# Mutating an antibody Fv against an MJ1316 domain

The binder covered a patch formed by the target's N-terminal helix and a neighbouring stretch of strands and loops, where exposed arginines lie among hydrophobic side chains. The target was the MJ1316 RNA cyclic group end recognition domain-containing protein from Methanomicrobiales, possibly just one domain of it.

Target sequence: MRTSQALLLRYRHDPSFEFSRVLVTYVDRGAPGDLSSVGGGEIVRLGPGFFDVLREERAVTVPYHRIRRISYDGVVVWEKE

Starting Fv: VH: QVQLVQSGGGLVKPGGSLRLSCAASGFTFSRYYMSWIRQAPGKGLEWVSDINYDGSKTEYADFVKGRLTISRDNVKNSMYLHMNSLRVEDTAVYYCARRDPSFDVWGQGTLVTVSA VL: EIVMTQSPGTLSLSPGETATLSCRASQMDEDYMLAWYQQRRGQAPRLLIYGTSGRFTDTPDRFRGSGSGTDFILTISRLEPEDFAVYYCQYETRTPTTFGQGTKLEIK

Folding the sequences together gives this model.
Amino acid sequence: MRTSQALLLRYRHDPSFEFSRVLVTYVDRGAPGDLSSVGGGEIVRLGPGFFDVLREERAVTVPYHRIRRISYDGVVVWEKE
Amino acid sequence: QVQLVQSGGGLVKPGGSLRLSCAASGFTFSRYYMSWIRQAPGKGLEWVSDINYDGSKTEYADFVKGRLTISRDNVKNSMYLHMNSLRVEDTAVYYCARRDPSFDVWGQGTLVTVSA
Amino acid sequence: EIVMTQSPGTLSLSPGETATLSCRASQMDEDYMLAWYQQRRGQAPRLLIYGTSGRFTDTPDRFRGSGSGTDFILTISRLEPEDFAVYYCQYETRTPTTFGQGTKLEIK
């Protein structure tokens, strides 16, 4: 299981965290700088190999391998090299 | 308090129909995928069906063969399993569960008995 | 379809002992998620372990999940009377989910 996936699952299910304080930055071709960010409150599913986000009233599927950065409470906790 | 409360089971004859209900409370129901899982007497857990957060996508185990239909009503915070053409082998306790992504909240189970 | 095989089918132990329960997937899926559930007699299942090793809410720390790929273990240290139950693993992939057939942990 990918480290980014495992970390998101921990933030989702560990009661010491609030998932709404998570920010995920991922590769999104066509967006400014080819990156987009989504808050935990906009993530509607953490699936096997992917997560679904609400964008403009539609769910969009993003593979975990596109994640570049994860922040919690504004502090970067994971970043892809 | 997060809770799933089930109703609607019972005894039916082969070929009969039932509707199972699952009422959710304590969480934003419309933001979660939901599932049905069943357990025949003395047997293990068997996944039946999934429905996505708005009901636009559904999935079924192969044994369903179009006889069972999952649906949800996000206004009433409820999920349903419409059961038709029931067979003796459909006898089981049926659980509703919230999927996130594992089955993290379970209903109490509803017994369906299909007997001649 | 991925078939999940749990072993042993039944494990007879006494309180205070350590239980080791195994779960094997018939084939690898790189995007797997592995969960463990406990079902006490007469009750609904409850989630114990998510993501192979994460303890879900209210899961005691004597429950430890491990493994990778196709081979997974649930270890229960210092068994308490309430731990004698049936345990199911679930190997979730992009295809429909499957459960193992269960391991019954019974008091000796």

HC and LC denote the antibody's heavy and light chains, each numbered sequentially rather than by an antibody scheme. All structures and outcomes here came from computation and remain untested by experiment. Each round mutated the best design so far and was compared with it.

## Round 1

HC R31V/D100Q/P101I was predicted to diminish binding sharply. In the starting design, HC R31 in CDR-H1 hydrogen-bonded to the backbone of target G41. In CDR-H3, HC D100 formed a salt bridge with target R12, and HC P101 lay against target L9 and L46. Valine cannot make that hydrogen bond and glutamine lacks the charge, but the variant had no reliable placement, so the cause stayed open.

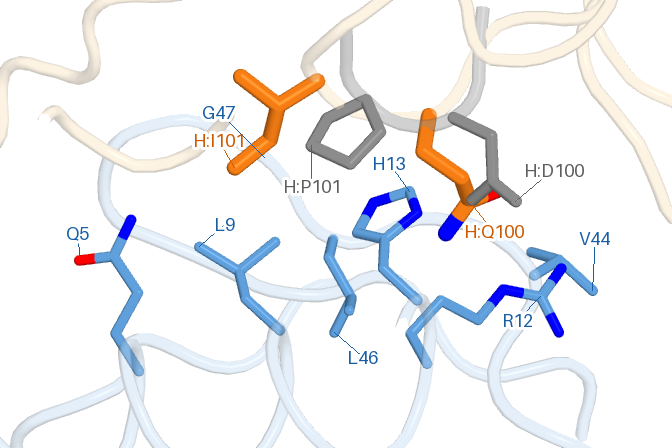
HC P101I and D100Q near target L9, R12, H13 and L46, with old side chains in gray, new ones in orange and target residues in blue. Dashes in these pictures mark polar contacts in a single prediction; some don't hold up in repeat predictions, and the text doesn't count them.

## Round 2

HC Y53V, in CDR-H2, was predicted to boost binding. The tyrosine had touched target V44, L54 and A59, whereas valine kept only V44. Elsewhere, HC Y33 gained packing against target D52, and HC P101 against target H13. The smaller side chain may have let the other loops settle more closely. The mutation was carried forward.

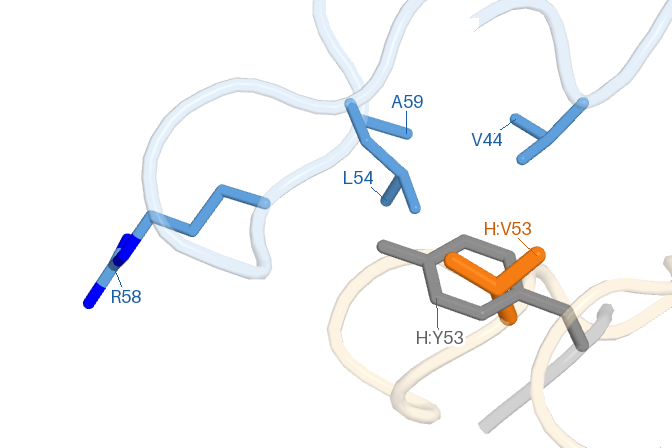
HC Y53V beside target V44, L54 and A59.

## Round 3

Predicted binding fell steeply with LC Y50N. This framework tyrosine had rested on target L9 and H13 in the helix. With asparagine, the Fv took a different pose, in which the new residue only grazed target T61. A small amide probably could not replace the ring's broad contact with the helix.

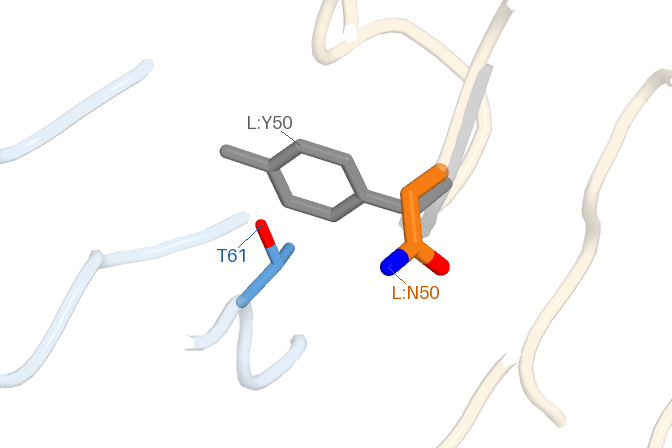
LC Y50N and target T61, with the old binder laid onto the new pose.

## Round 4

HC R31M with LC Y50F/E92I was expected to diminish binding greatly, and the model could not place the variant with confidence. Methionine could not reproduce the HC R31 hydrogen bond to target G41, and isoleucine removed the acid in CDR-L3 that had paired with target R45. Phenylalanine kept the ring at LC 50, though its own effect could not be separated.

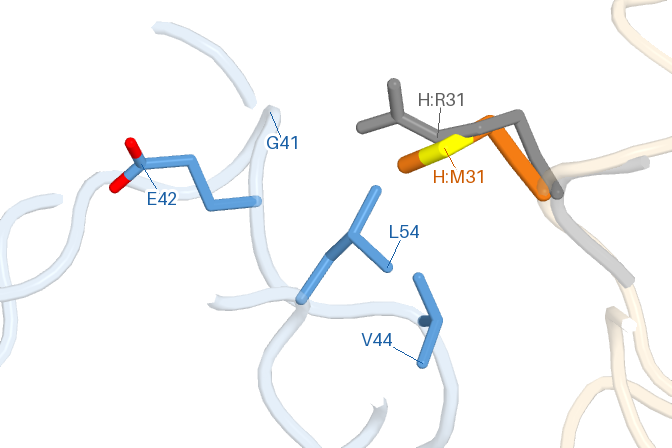
HC R31M near target G41, V44 and L54.

## Round 5

HC Y32F left predicted binding essentially unchanged. The CDR-H1 tyrosine had hydrogen-bonded to target R12, which phenylalanine merely brushed. That bond apparently added little, perhaps because water can satisfy an exposed arginine about as well. The tyrosine stayed.

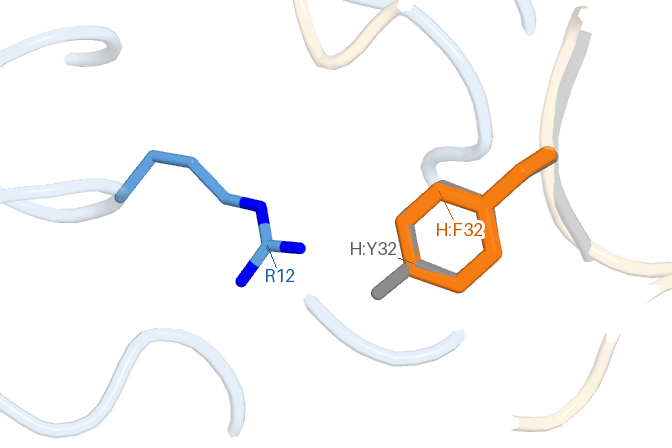
HC Y32F next to target R12.

## Round 6

Combining HC R31Q/P101F with LC Y50I brought a large drop in predicted binding. HC P101 and LC Y50 had both leaned on target L9 and H13, so this set reshaped the helix contact from two sides while shortening the residue that reached target G41. Crowding by the phenylalanine was plausible, but there was no dependable pose to check.

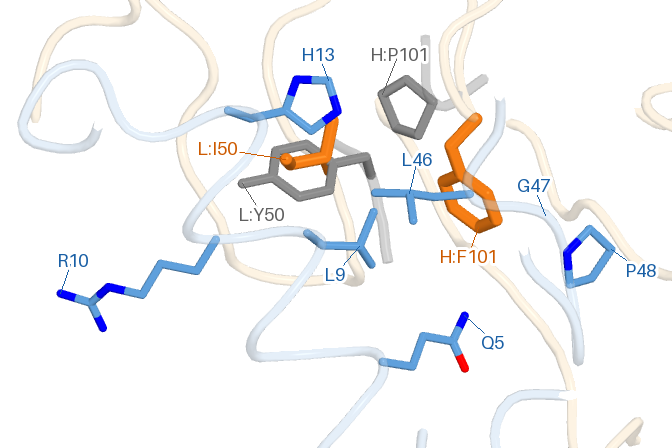
HC P101F and LC Y50I around target L9, H13 and L46.

## Round 7

HC Y33W/D54G/P101T was predicted to diminish binding substantially. Tryptophan in CDR-H1 still lay against target R45 and hydrogen-bonded to target D52, though it no longer packed on the latter. Threonine kept the proline's contacts with target L9 and H13 and added a hydrogen bond to H13. Glycine gave up only faint contact with target E57 and R58. These modest differences did not explain so large a loss.

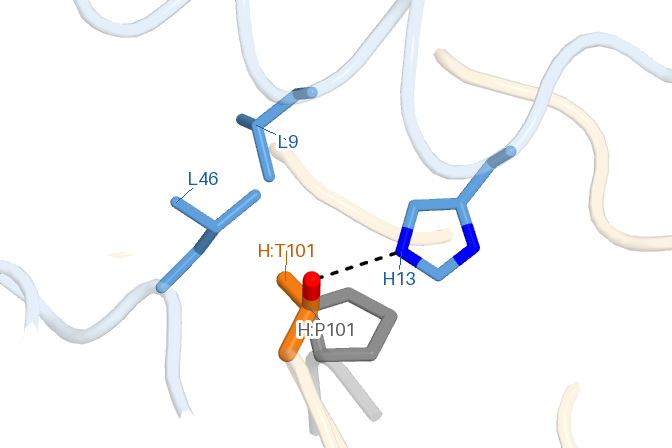
HC P101T beside target L9, H13 and L46.

## Round 8

With HC Y32E/Y33W and LC D31L, modelled binding was much weaker, and no trustworthy pose emerged. LC D31 in CDR-L1 had formed a salt bridge with target R2, which leucine cannot do. Glutamate at HC 32 might have paired with target R12, but any benefit was hidden. The bulky tryptophan at HC 33 was again a suspect, though not tested alone.

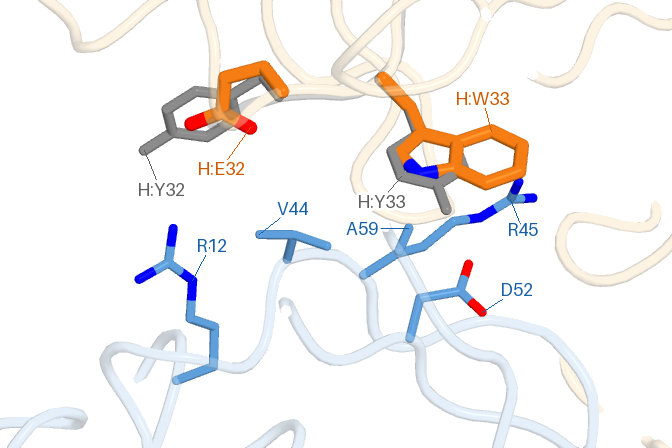
HC Y33W and Y32E near target R12, R45 and D52, with the variant laid onto the earlier design's pose.

## Round 9

HC Y33R alone was predicted to diminish binding severely. The tyrosine had packed against target R45 and D52 and hydrogen-bonded to D52. Arginine could in principle pair with that aspartate, but it would add positive charge beside target R45, already close to HC R99. Repulsion and loss of the ring were likely reasons, although the variant's placement was too uncertain to confirm either.

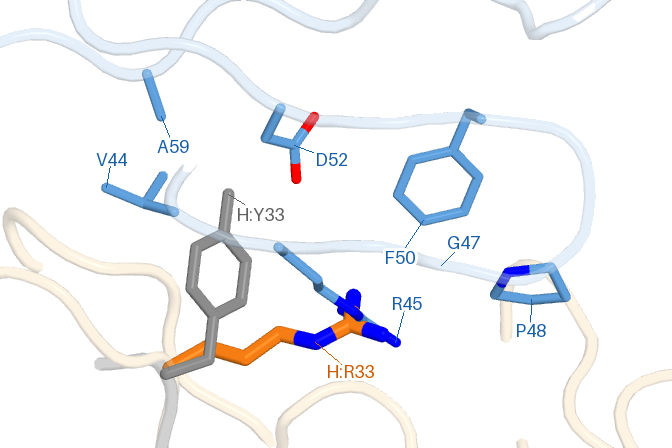
HC Y33R near target R45 and D52, with the variant laid onto the earlier design's pose.

## Round 10

HC D54S/P101S plus LC M33N made no appreciable difference to predicted binding. Serine at HC 101 traded packing on the helix for a hydrogen bond to target H13, while serine at HC 54 made no lasting contact. Asparagine in CDR-L1 gave up the methionine's packing on target G47 and P48 for glancing contacts. HC D100 gained packing on target R12, but HC R98 came near the same positive charge. Gains and losses may have cancelled, and the set was not kept.

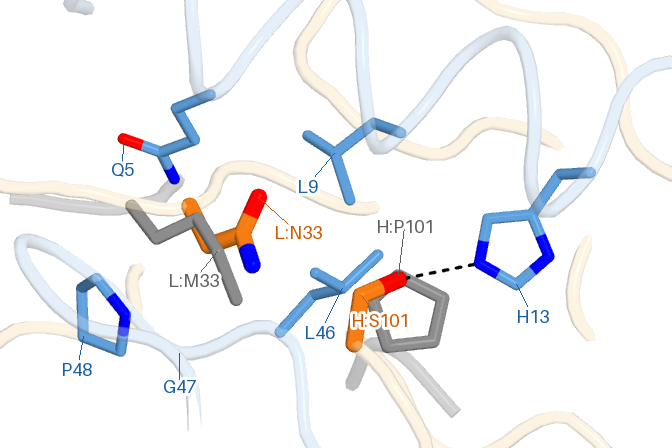
LC M33N and HC P101S among target Q5, L9, H13 and P48.

## Round 11

LC D31F/Y50H/R94S was predicted to diminish binding. Phenylalanine exchanged the salt bridge with target R2 for packing on target T3 and A6. Histidine hardly reached target H13, and serine in CDR-L3 lost the arginine's contact with target F50. The pose shifted, breaking the hydrogen bonds from HC R31 and Y32 to target G41 and R12, and moving HC R31 near the like charge of target R45. Light-chain changes thus disturbed the heavy chain's contacts too.

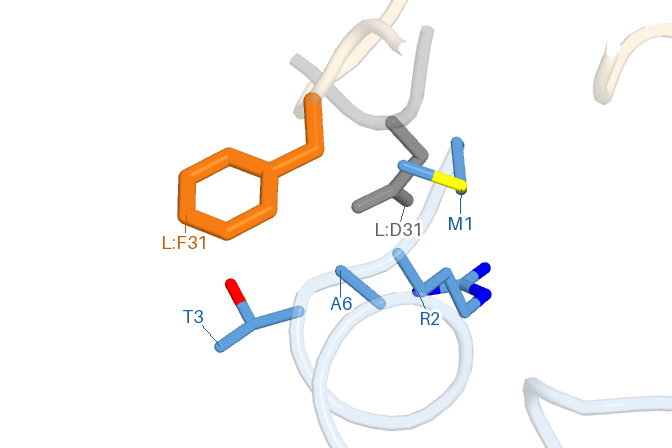
LC D31F near target R2, T3 and A6, with the old binder laid onto the new pose.

## Round 12

A large loss of binding was predicted for HC Y32S with LC D31E/G51R. Serine removed the ring near target R12, and glutamate lengthened the acid facing target R2. LC G51 in CDR-L2 had lightly touched target M1 and L9, so arginine there may have been too large. Without a credible pose, this remained conjecture.

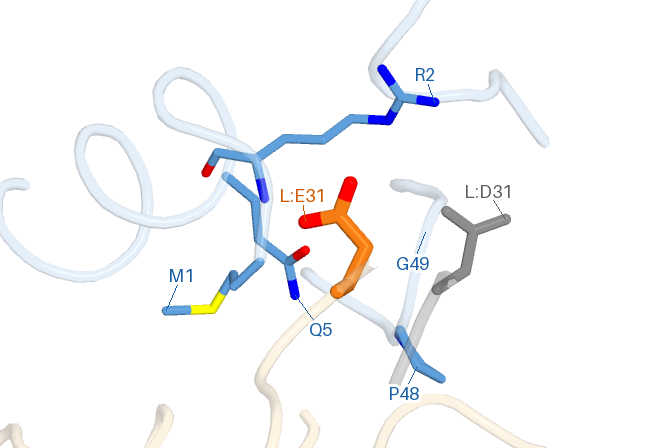
LC D31E near target R2 and G49, with the variant laid onto the earlier design's pose.

## Round 13

HC R31K/Y32F together with LC Y50T greatly diminished predicted binding and left the pose unresolved. Since HC Y32F had been neutral alone, suspicion fell on the other two. Lysine kept the charge but not the guanidinium group near target G41, and threonine removed the ring from target L9 and H13, as asparagine had in round 3.

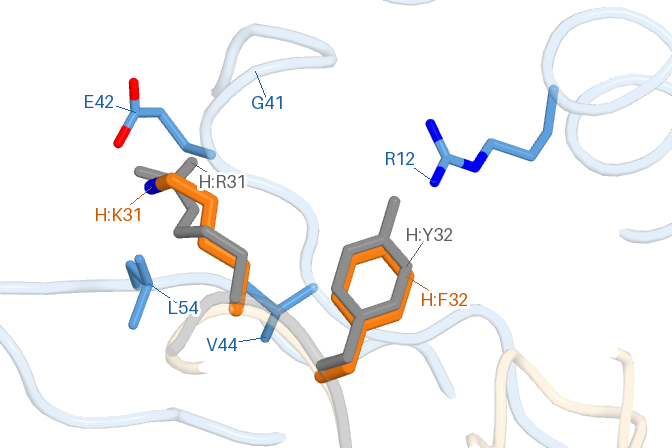
HC R31K and Y32F near target R12, G41 and L54, with the variant laid onto the earlier design's pose.

## Round 14

HC Y33H/R99L/P101S was predicted to boost binding. Histidine preserved the packing on target R45 and the hydrogen bond to target D52 with a smaller ring. Leucine in CDR-H3 kept the contact with R45 without the arginine's like charge. Serine hydrogen-bonded to target H13 and touched target L46. In addition, the HC D100 backbone bonded to target R45, and LC M33 reached target L9. Relief of repulsion was a plausible explanation, although no mutation was isolated. All three were carried forward.

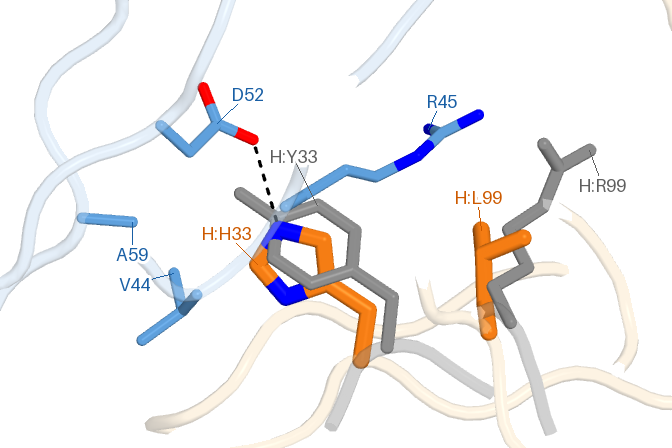
HC Y33H and R99L beside target R45 and D52.

## Round 15

Binding was predicted to fall heavily with HC L99Y and LC G51E/R94Y, and no convincing pose was found. Aromatic rings replaced the leucine against target R45 and the arginine against target F50, while glutamate replaced the glycine near target M1. Added bulk may have prevented a close fit, but the responsible position was unclear.

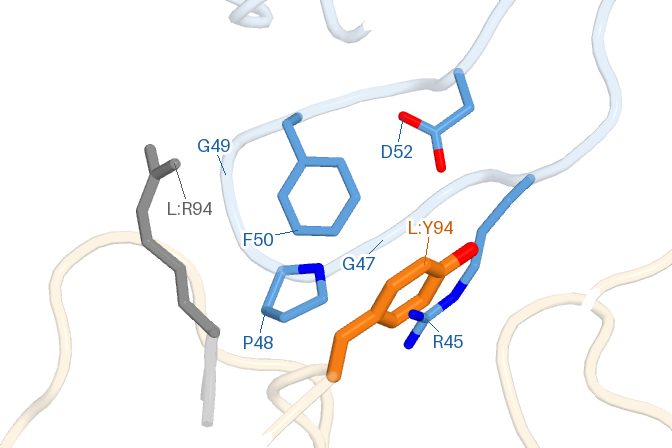
LC R94Y near target P48 and F50, with the variant laid onto the earlier design's pose.

## Round 16

LC M33N/T52V/T95S was predicted to boost binding. Asparagine only skimmed target Q5, L9 and P48, where methionine had packed on L9, G47 and P48. Valine in CDR-L2 just reached target M1, and position 95 in CDR-L3 stayed out of steady contact. The clearer gains lay elsewhere: LC Y32 packed on target M1 and made a backbone hydrogen bond to target Q5, and the HC S101 backbone bonded to target R45. LC R94 lost its contact with target F50. The set, which was kept, may have worked by reseating the loops.

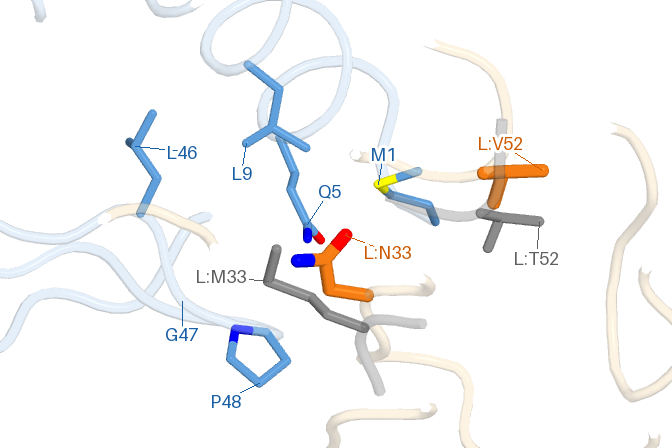
LC M33N and T52V near target M1, Q5, L9 and P48.

## What this target wants from a binder

The best design overall came from round 16 and carried HC Y33H/Y53V/R99L/P101S and LC M33N/T52V/T95S. It had a confidently modelled interface and was predicted to bind far better than the starting Fv.

Final Fv: VH: QVQLVQSGGGLVKPGGSLRLSCAASGFTFSRYHMSWIRQAPGKGLEWVSDINVDGSKTEYADFVKGRLTISRDNVKNSMYLHMNSLRVEDTAVYYCARLDSSFDVWGQGTLVTVSA VL: EIVMTQSPGTLSLSPGETATLSCRASQMDEDYNLAWYQQRRGQAPRLLIYGVSGRFTDTPDRFRGSGSGTDFILTISRLEPEDFAVYYCQYETRSPTTFGQGTKLEIK

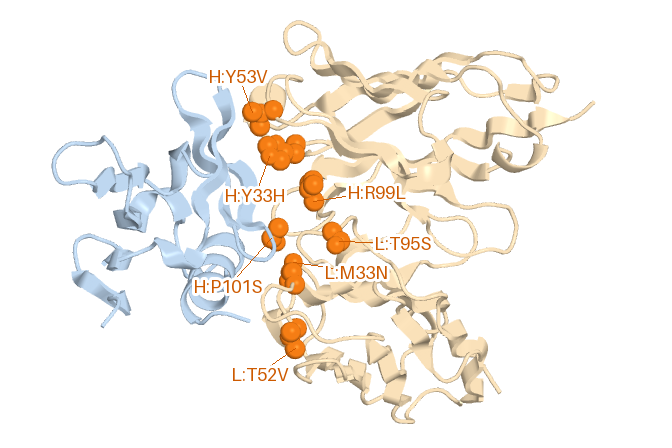
The final complex, with the target in pale blue, the binder in pale orange and side chains that differ from the start as orange spheres.

The predictions favored acids facing the target's arginines: HC D100 at R12, LC D31 at R2 and LC E92 at R45. They also favored keeping HC R31, which reached the backbone of target G41. Every variant altering these residues fared worse, though always with other mutations present.

Around target R45 and D52, the preferred arrangement was a modest hydrogen-bonding ring at HC 33 and an uncharged leucine at HC 99. On the helix, it was tyrosine at LC 50 against target L9 and H13, with serine at HC 101 bonding to H13. Compact valine at HC 53 suited target V44 better than tyrosine, and HC 32 accepted either tyrosine or phenylalanine.

The predictions argued most directly against arginine at HC 33, beside target R45, and against exchanging the LC 50 ring for a small polar group. Less certainly, they discouraged extra bulk at HC 33, HC 99, HC 101 and LC 51.